Mutating a nanobody against a fungal acyl-CoA-binding protein

The starting design was a nanobody (VHH) of 114 residues, modelled against a largely helical face of the acyl-CoA-binding protein from Dothideomycetes. All structures and binding outcomes described here were computed, and none was measured in an experiment.

Target sequence: MTTSFQKAATDVKNLNSQPSNDELLELYGLYKIANGENIENADKPGMFDLKGKAKYNQWQKFVSEGVTKADAEKKYVELVGSLKQKYGFKG

Starting nanobody sequence: QVQLVESGGGLVQAEGSLRLSCLVSGDVDEDDDIGWYRQAPGKQREFVARIRLFIYYQYADSVRGRFTISKDNSKKTLYLQMGSLQPEDTAVYYCRLEKDGDYWGQGTQVTVSS

Computed backbone of the complex, before any changes:
Amino acid sequence: MTTSFQKAATDVKNLNSQPSNDELLELYGLYKIANGENIENADKPGMFDLKGKAKYNQWQKFVSEGVTKADAEKKYVELVGSLKQKYGFKG
Amino acid sequence: QVQLVESGGGLVQAEGSLRLSCLVSGDVDEDDDIGWYRQAPGKQREFVARIRLFIYYQYADSVRGRFTISKDNSKKTLYLQMGSLQPEDTAVYYCRLEKDGDYWGQGTQVTVSS
């Protein structure tokens, strides 16, 4: 992982307001790929596990789009940057 | 089967500090939402703090700046460091894990005397 990615993962904790569920799911999917996790090794969510389905589907979406580990790190940093502008960053 | 066991509660004077622990056992992922709630006598259970998708650390406004949530995945333990405690913080504190349902611990009593 790059230093920029690690800083972004720390900074997102200090946003002045909580990102939307969709924004959190995007960060989640990018983080899983950037971290080198293989979705084929992940447990599939149960039939009634709506939160697990949302997480898995977002991660799978990025995998199916061909997002590489390096792409995911860059996208994560960019997304956190935009969230810092949108929600404010603790200063 | 997921089990949550809280500990670390007790009696403390105002302006004091306590650290609560929640030991998590069972089939859980690091990205499951996990947090703390509390219930004072005669009141509804209320949100205190939680970690969302291991990414965002959310706090109730009443505790922001005084409480710090954290977790140690190697010990499967969620923490709540409580500082600048006031009598209004007196409550039973519950650990909550959100997976394919809600899991709650049995709670730990925190009593803040003036």
């Amino acid at each position: 992982m790059t230093t920029s990615f690690q800083k972004a993962a720390t900074d997102v904790k200090n946003l002045n307001s909580q990102p939307s569920n969709d924004e959190l799911l995007e960060l989640y999917g990018l983080y899983k790929i950037a971290n080198g996790e293989n979705i084929e090794n992940a447990d599939k969510p149960g039939m009634f596990d709506l939160k697990g389905k949302a997480k898995y589907n977002q991660w799978q979406k990025f995998v199916s789009e061909g997002v590489t580990k390096a792409d995911a790190e860059k996208k994560y940093v960019e997304l956190v940057g935009s969230l810092k502008q949108k929600y404010g960053f603790k200063g | 089967q997921v089990q949550l066991v809280e500990s670390g509660g007790g009696l403390v004077q105002a302006e004091g500090s306590l650290r609560l622990s929640c030991l998590v056992s069972g089939d859980v992922d690091e990205d499951d939402d996990i947090g703390w709630y509390r219930q004072a006598p005669g009141k509804q259970r209320e949100f205190v703090a939680r970690i969302r998708l291991f990414i965002y650390y959310q706090y109730a406004d009443s505790v922001r700046g005084r409480f710090t949530i954290s977790k140690d995945n190697s010990k499967k333990t969620l923490y709540l460091q409580m500082g600048s405690l006031q009598p209004e913080d007196t409550a039973v504190y519950y650990c909550r894990l959100e997976k394919d349902g809600d899991y709650w611990g049995q709670g730990t009593q925190v009593t803040v005397s003036s």

Residues are numbered sequentially along each chain, without an antibody numbering scheme. The binder's CDR2 loop (including R52 to Y57) lay across a patch formed by target V12, L24, L27, Y28 and Y31 and reached target K13 and the loop around Q18. Acidic residues of CDR1 and CDR3 paired with target K32, K51 and K55, while binder D27 and D100 sat near like charges, target D43 and D49.

Mutant 1. Three CDR2 mutations came together: L to K at position 53, Y to R at 56 and Y to W at 57. L53 had rested on target L24, Y28 and K55; Y56 on target K13 and S17 to P19, with a hydrogen bond to the Q18 backbone; and Y57 on target K13. The calculation strongly disfavored the mutant and could not place it reliably. Adding positive charge to a lysine-rich site was a plausible cause.

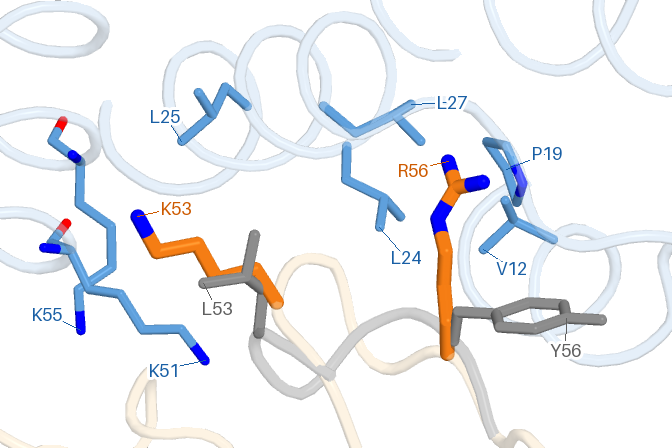
Y to R at 56 and L to K at 53, laid onto the earlier pose near target P19, L24 and K55, with old side chains gray, new ones orange and target residues blue. The close-ups each come from a single predicted structure, whose polar contacts are dashed; the description keeps to bonds found in a majority of the models.

Mutant 2. The mutations were L to I at position 53, Y to P at 56 and K to T at 99. Besides the two CDR2 contacts, this altered a lysine that only grazed target D49 and K51. A much weaker binder was expected, with no dependable pose. Proline may have both bent the loop and left the tyrosine's surface uncovered.

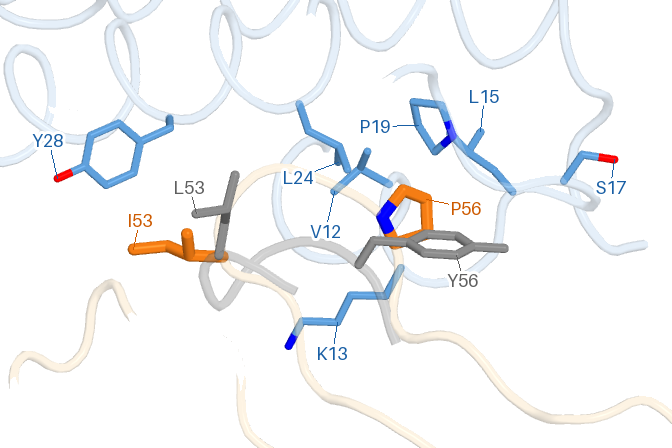
Y to P at 56 and L to I at 53, laid onto the earlier pose near target K13, P19, L24 and Y28.

Mutant 3. This combined F to L at position 54, Y to L at 57 and D to P at 100, whose old residues touched target Y28 and Y31, K13, and D49, respectively. Predicted binding was about the same, and the start was retained. L54 kept only Y31, L57 and P100 kept their partners, and binder I55 shifted from target Y28 to Y31. Neither aromatic ring seemed essential.

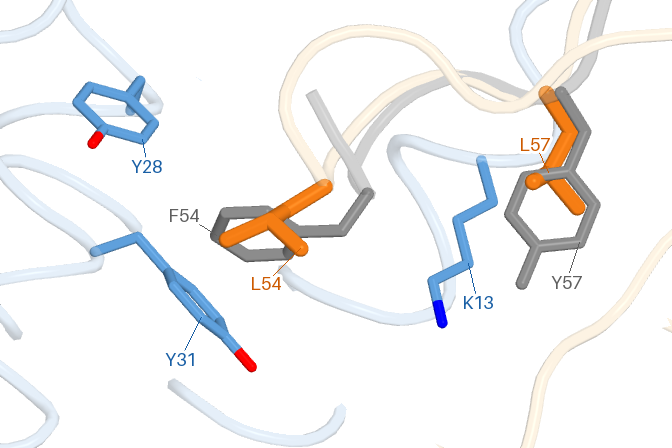
F to L at 54 and Y to L at 57, with target K13, Y28 and Y31.

Mutant 4. The single mutation I to V at position 55 shortened a side chain nestled against target V12, L27 and Y28. The mutant was expected to be a weaker binder, and its placement was uncertain. In this version of the loop, the missing carbon may have loosened the hydrophobic fit.

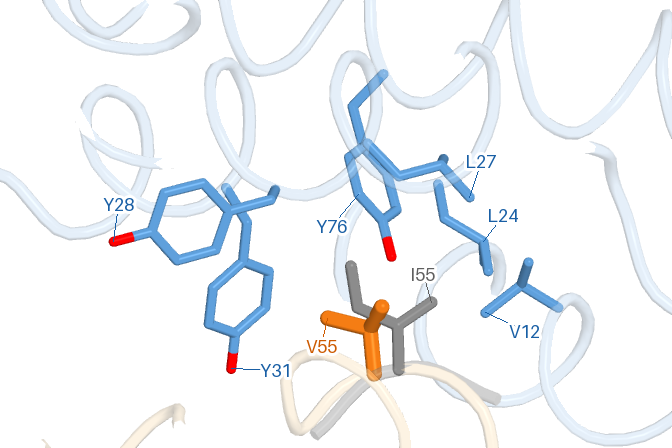
I to V at 55, with target V12, L27, Y28 and Y31.

Mutant 5. D to G at position 31 removed a CDR1 side chain that hydrogen-bonded to target Y28 and formed salt bridges with target K32 and K55. The calculation disfavored it and settled on no clear pose. This design probably relied on those polar contacts.

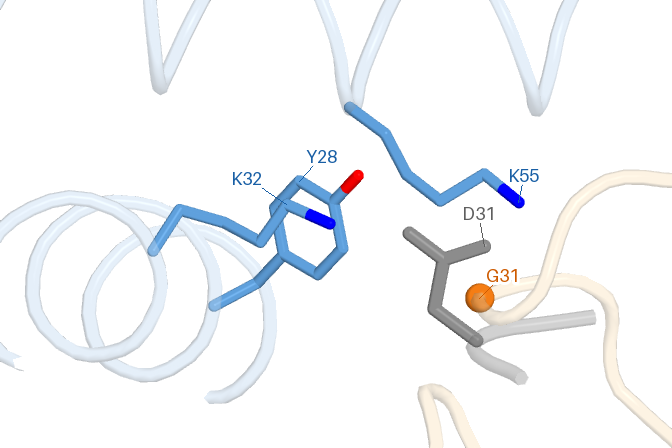
D to G at 31, with target Y28, K32 and K55.

Mutant 6. D to Q at position 33 replaced an aspartate that just brushed target K51. A much weaker binder was expected, and no trustworthy pose emerged. So light a contact did not explain the size of the loss, although charge or loop shape may have mattered.

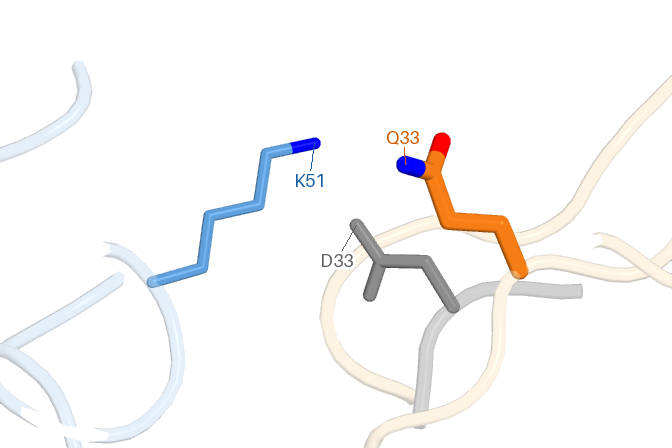
D to Q at 33, with target K51.

Mutant 7. D to N at position 31 and E to F at 98 replaced the partners of target K32 and K55 and of target K51, respectively. The pair was heavily disfavored by the calculation, which left the pose unresolved. Neither new residue can form a salt bridge, suggesting that lost charge pairing contributed.

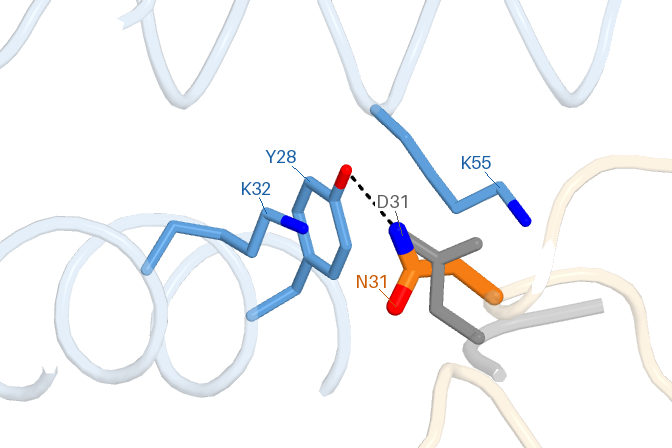
D to N at 31, with target Y28, K32 and K55.

Mutant 8. F to R at position 54, Y to G at 56 and Y to F at 57 altered the rings lying against target Y28 and Y31, the Q18 loop, and K13. The mutant was expected to bind far more weakly and could not be placed with assurance. Losing the side chain at 56 or bringing arginine near target lysines could each have been responsible.

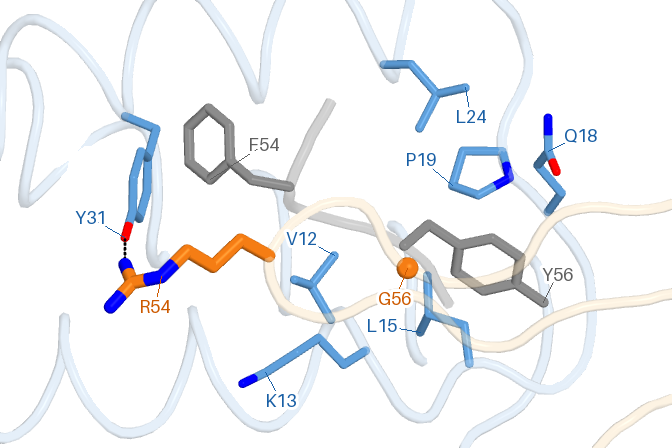
Y to G at 56 and F to R at 54, with target K13, Q18, P19 and Y31.

Mutant 9. D to Y at position 31 was paired with R to S at 52. D31 had bridged target K32 and K55, while R52 hydrogen-bonded to target N21 and leaned on L24. The calculation disfavored the mutant and gave no reliable pose. Tyrosine lacks the charge and serine the reach of the residues they replaced, so either may have contributed.

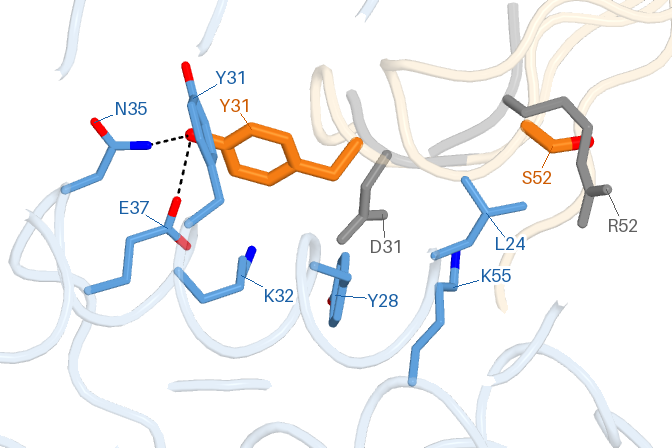
D to Y at 31 and R to S at 52, with target L24, Y28, K32 and K55.

Mutant 10. F to M at position 54 and Y to Q at 57 replaced the rings against target Y28 and Y31 and against target K13. The calculation neither favored nor disfavored the pair, so it was not kept. M54 only skimmed Y31, and Q57 made no lasting contact. The original rings apparently contributed little.

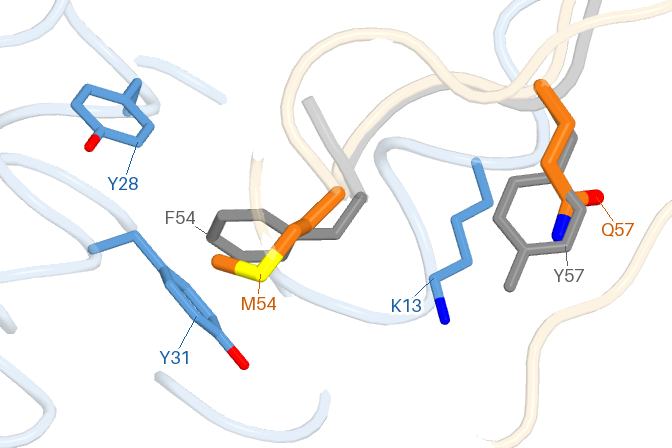
F to M at 54 and Y to Q at 57, with target K13, Y28 and Y31.

Mutant 11. Y to V at position 57 changed only the residue resting on target K13. A weaker binder was expected, with an uncertain pose. Since mutant 10 had tolerated losing this contact, valine's branching near the backbone may instead have strained the loop.

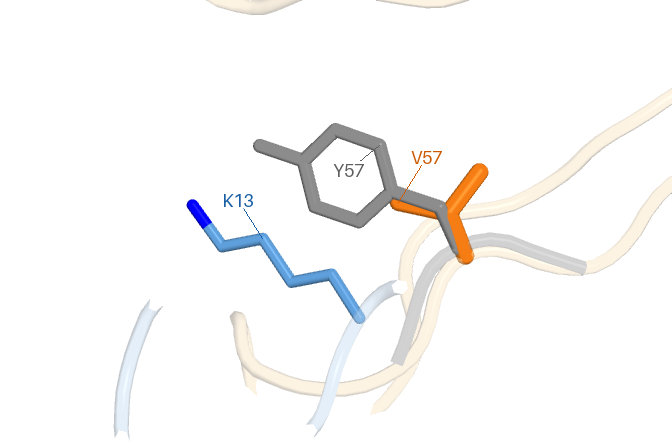
Y to V at 57, with target K13.

Mutant 12. L to D at position 53 replaced the leucine lying among target L24, Y28 and K55. It was disfavored by the calculation, and no firm pose was found. Despite the nearby lysine, this spot appeared to need leucine's nonpolar shape, and burying a carboxylate is generally costly.

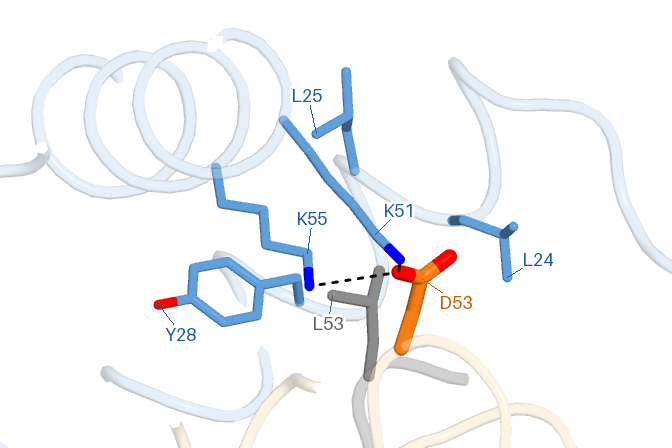
L to D at 53, with target L24, L25, Y28 and K55.

Mutant 13. L to T at position 53 and Y to P at 56 changed the contacts with target L24 and Y28 and with the Q18 loop. The mutant was expected to be a far weaker binder and had no convincing pose. As in mutant 2, both well-fitted side chains were lost at once, so their effects could not be separated.

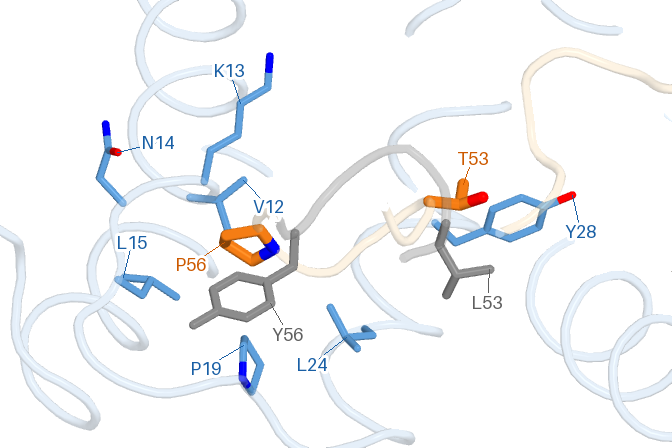
Y to P at 56 and L to T at 53, laid onto the earlier pose near target K13, P19, L24 and Y28.

Mutant 14. R to S at position 52 and Y to F at 56 altered the residues hydrogen-bonded to target N21 and the Q18 backbone. The calculation disfavored the pair and left its placement in doubt. Phenylalanine retained the ring, so the tyrosine hydroxyl, the arginine or both probably mattered.

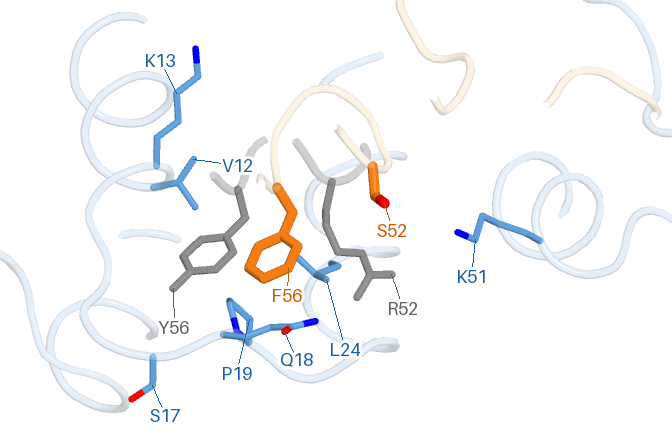
Y to F at 56 and R to S at 52, with target K13, Q18, P19 and L24.

Mutant 15. The mutations were F to E at position 54, I to V at 55 and Q to E at 58. F54 had touched target Y28 and Y31, I55 target V12, L27 and Y28, and Q58 only the edge of target Q18. The mutant was expected to be a stronger binder and replaced the start as the best design so far. E54 grazed Y31, V55 lay against L27 and Y31, and E58 settled onto Q18. Binder L53 also gained target L25, and binder Y56 gained L24. Added negative charge and a reseated loop may have accommodated the valine that was disfavored alone, but no single mutation could be credited.

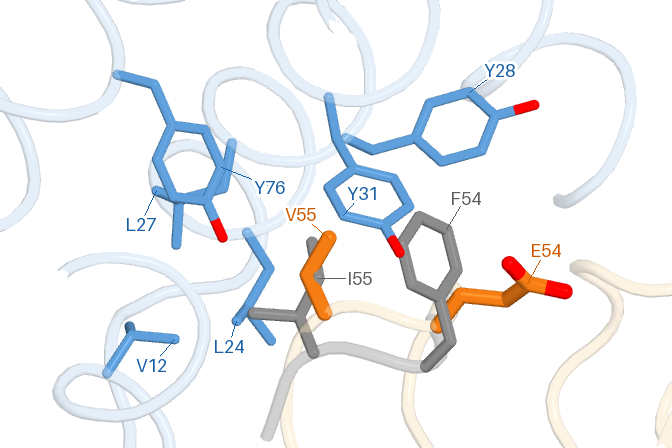
I to V at 55 and F to E at 54, with target L27, Y28 and Y31.

Mutant 16. On this new background, Y to D at position 57 replaced the ring against target K13. The calculation strongly favored the mutant, which became the best design so far. D57 stayed against K13, binder Y56 reached target V12 and binder D31 pressed against target K55, although binder E54 approached the like charge of target E37. Placing a carboxylate beside a lysine most likely explained the gain.

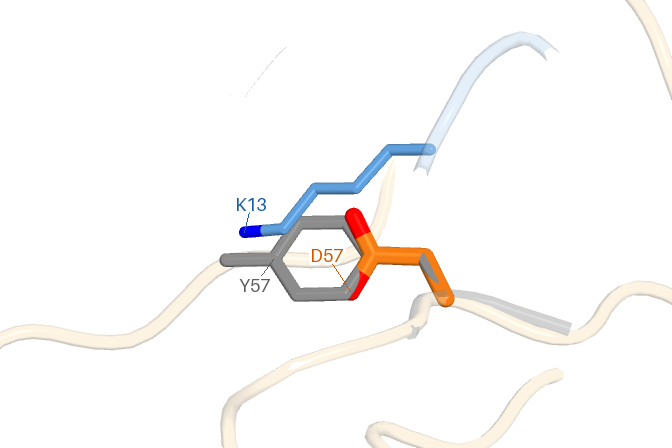
Y to D at 57, with target K13.

Mutant 17. L to R at position 53, E to D at 58 and D to W at 100 changed residues touching target L24, L25, Y28 and K55, target Q18, and target D49, respectively. A much weaker binder than mutant 16 was expected, and the pose became unreliable. Arginine in leucine's hydrophobic seat was a likely cause, though it was not tested alone.

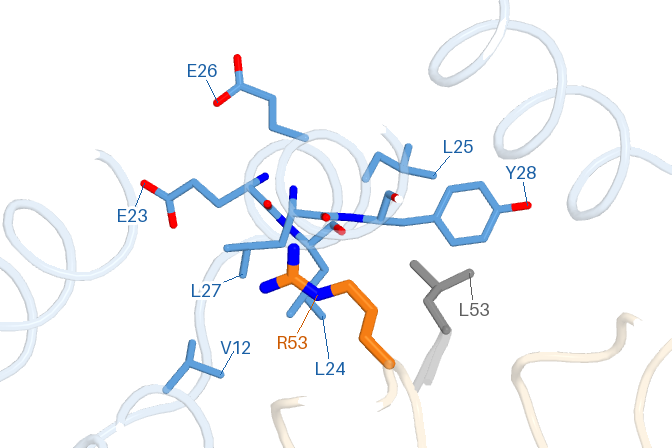
L to R at 53, laid onto the earlier pose near target L24, L25 and Y28.

Mutant 18. D to P at position 102 changed a CDR3 residue with no regular target contact. The calculation disfavored it relative to mutant 16. Proline also stayed clear of the target, but binder D33 lost a salt bridge it had by then formed with target K51. The effect was presumably indirect, perhaps through loop shape.

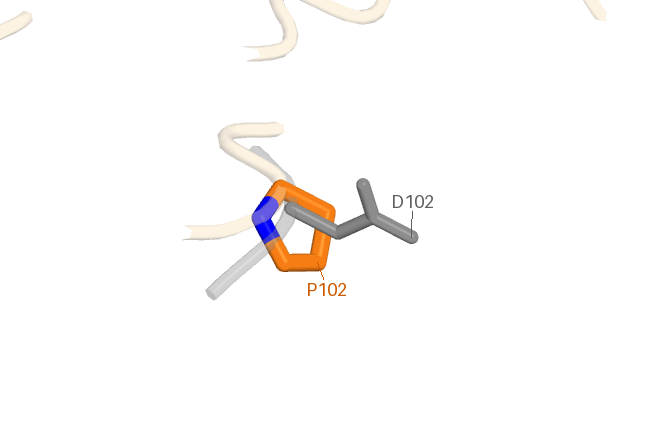
D to P at 102, with no target residue close enough to be drawn.

Mutant 19. D to G at position 31 and D to P at 102 were made together on mutant 16, where D31 engaged target Y28, K32 and K55 and D102 lay away from the target. The mutant was expected to be a stronger binder, and both mutations were kept. G31 made only glancing contact, and binder D33 again lost target K51. However, binder D29 moved away from target D43 and paired with K55, while binder E30 paired with target K32, at the price of nearing E37. Comparison with mutant 18 showed that glycine helped on this background, unlike in mutant 5, probably by letting CDR1 bring other acids to the same lysines.

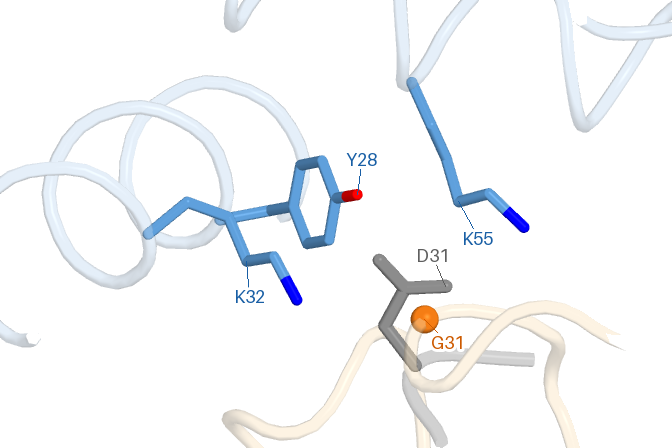
D to G at 31, with target Y28, K32 and K55.

Mutant 19 was the best design overall. It carried G31, E54, V55, D57, E58 and P102, had a confidently modelled interface, and was expected to be a far stronger binder than the start.

Final nanobody sequence: QVQLVESGGGLVQAEGSLRLSCLVSGDVDEGDDIGWYRQAPGKQREFVARIRLEVYDEYADSVRGRFTISKDNSKKTLYLQMGSLQPEDTAVYYCRLEKDGPYWGQGTQVTVSS

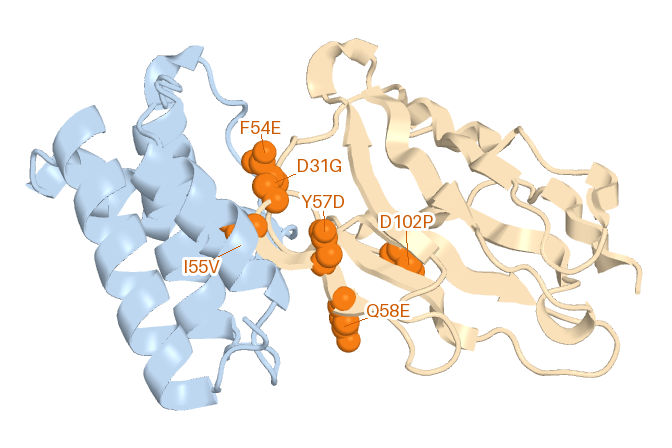
The whole final complex, with the target pale blue, the binder pale orange and side chains that differ from the start as orange spheres.

For this target, the predictions favored a hydrophobic center surrounded by acids. At the center, binder L53 covered target L24, L25 and Y28, a small aliphatic residue at 55 met target L27 and Y31, and binder Y56 spanned target V12 to L24. Binder R52 hydrogen-bonded to target Q18 and N21, and binder E58 to Q18. Every mutant that altered position 52, 53 or 56 was disfavored, although only aspartate at 53 was tested alone.

Around that center, the predictions favored carboxylates facing the target's lysines. In the final model, binder D57 paired with target K13, binder E30 and E54 with K32, binder D29 and D32 with K55, and binder E98 with K51. Aspartate at 57 gave the clearest single gain, and aromatic rings at 54 and 57 were dispensable. Acids were not suited everywhere, since some remained near target E37, D43 and D49, the last of which paired with binder K99.

The calculations argued against charge at position 53, removal of the tyrosine at 56, extra positive residues in CDR2 and neutralizing the acids at 33 or 98. They also cautioned against judging a mutation on one background: V55, G31 and P102 were each disfavored alone, yet all three belonged to the design predicted to bind best.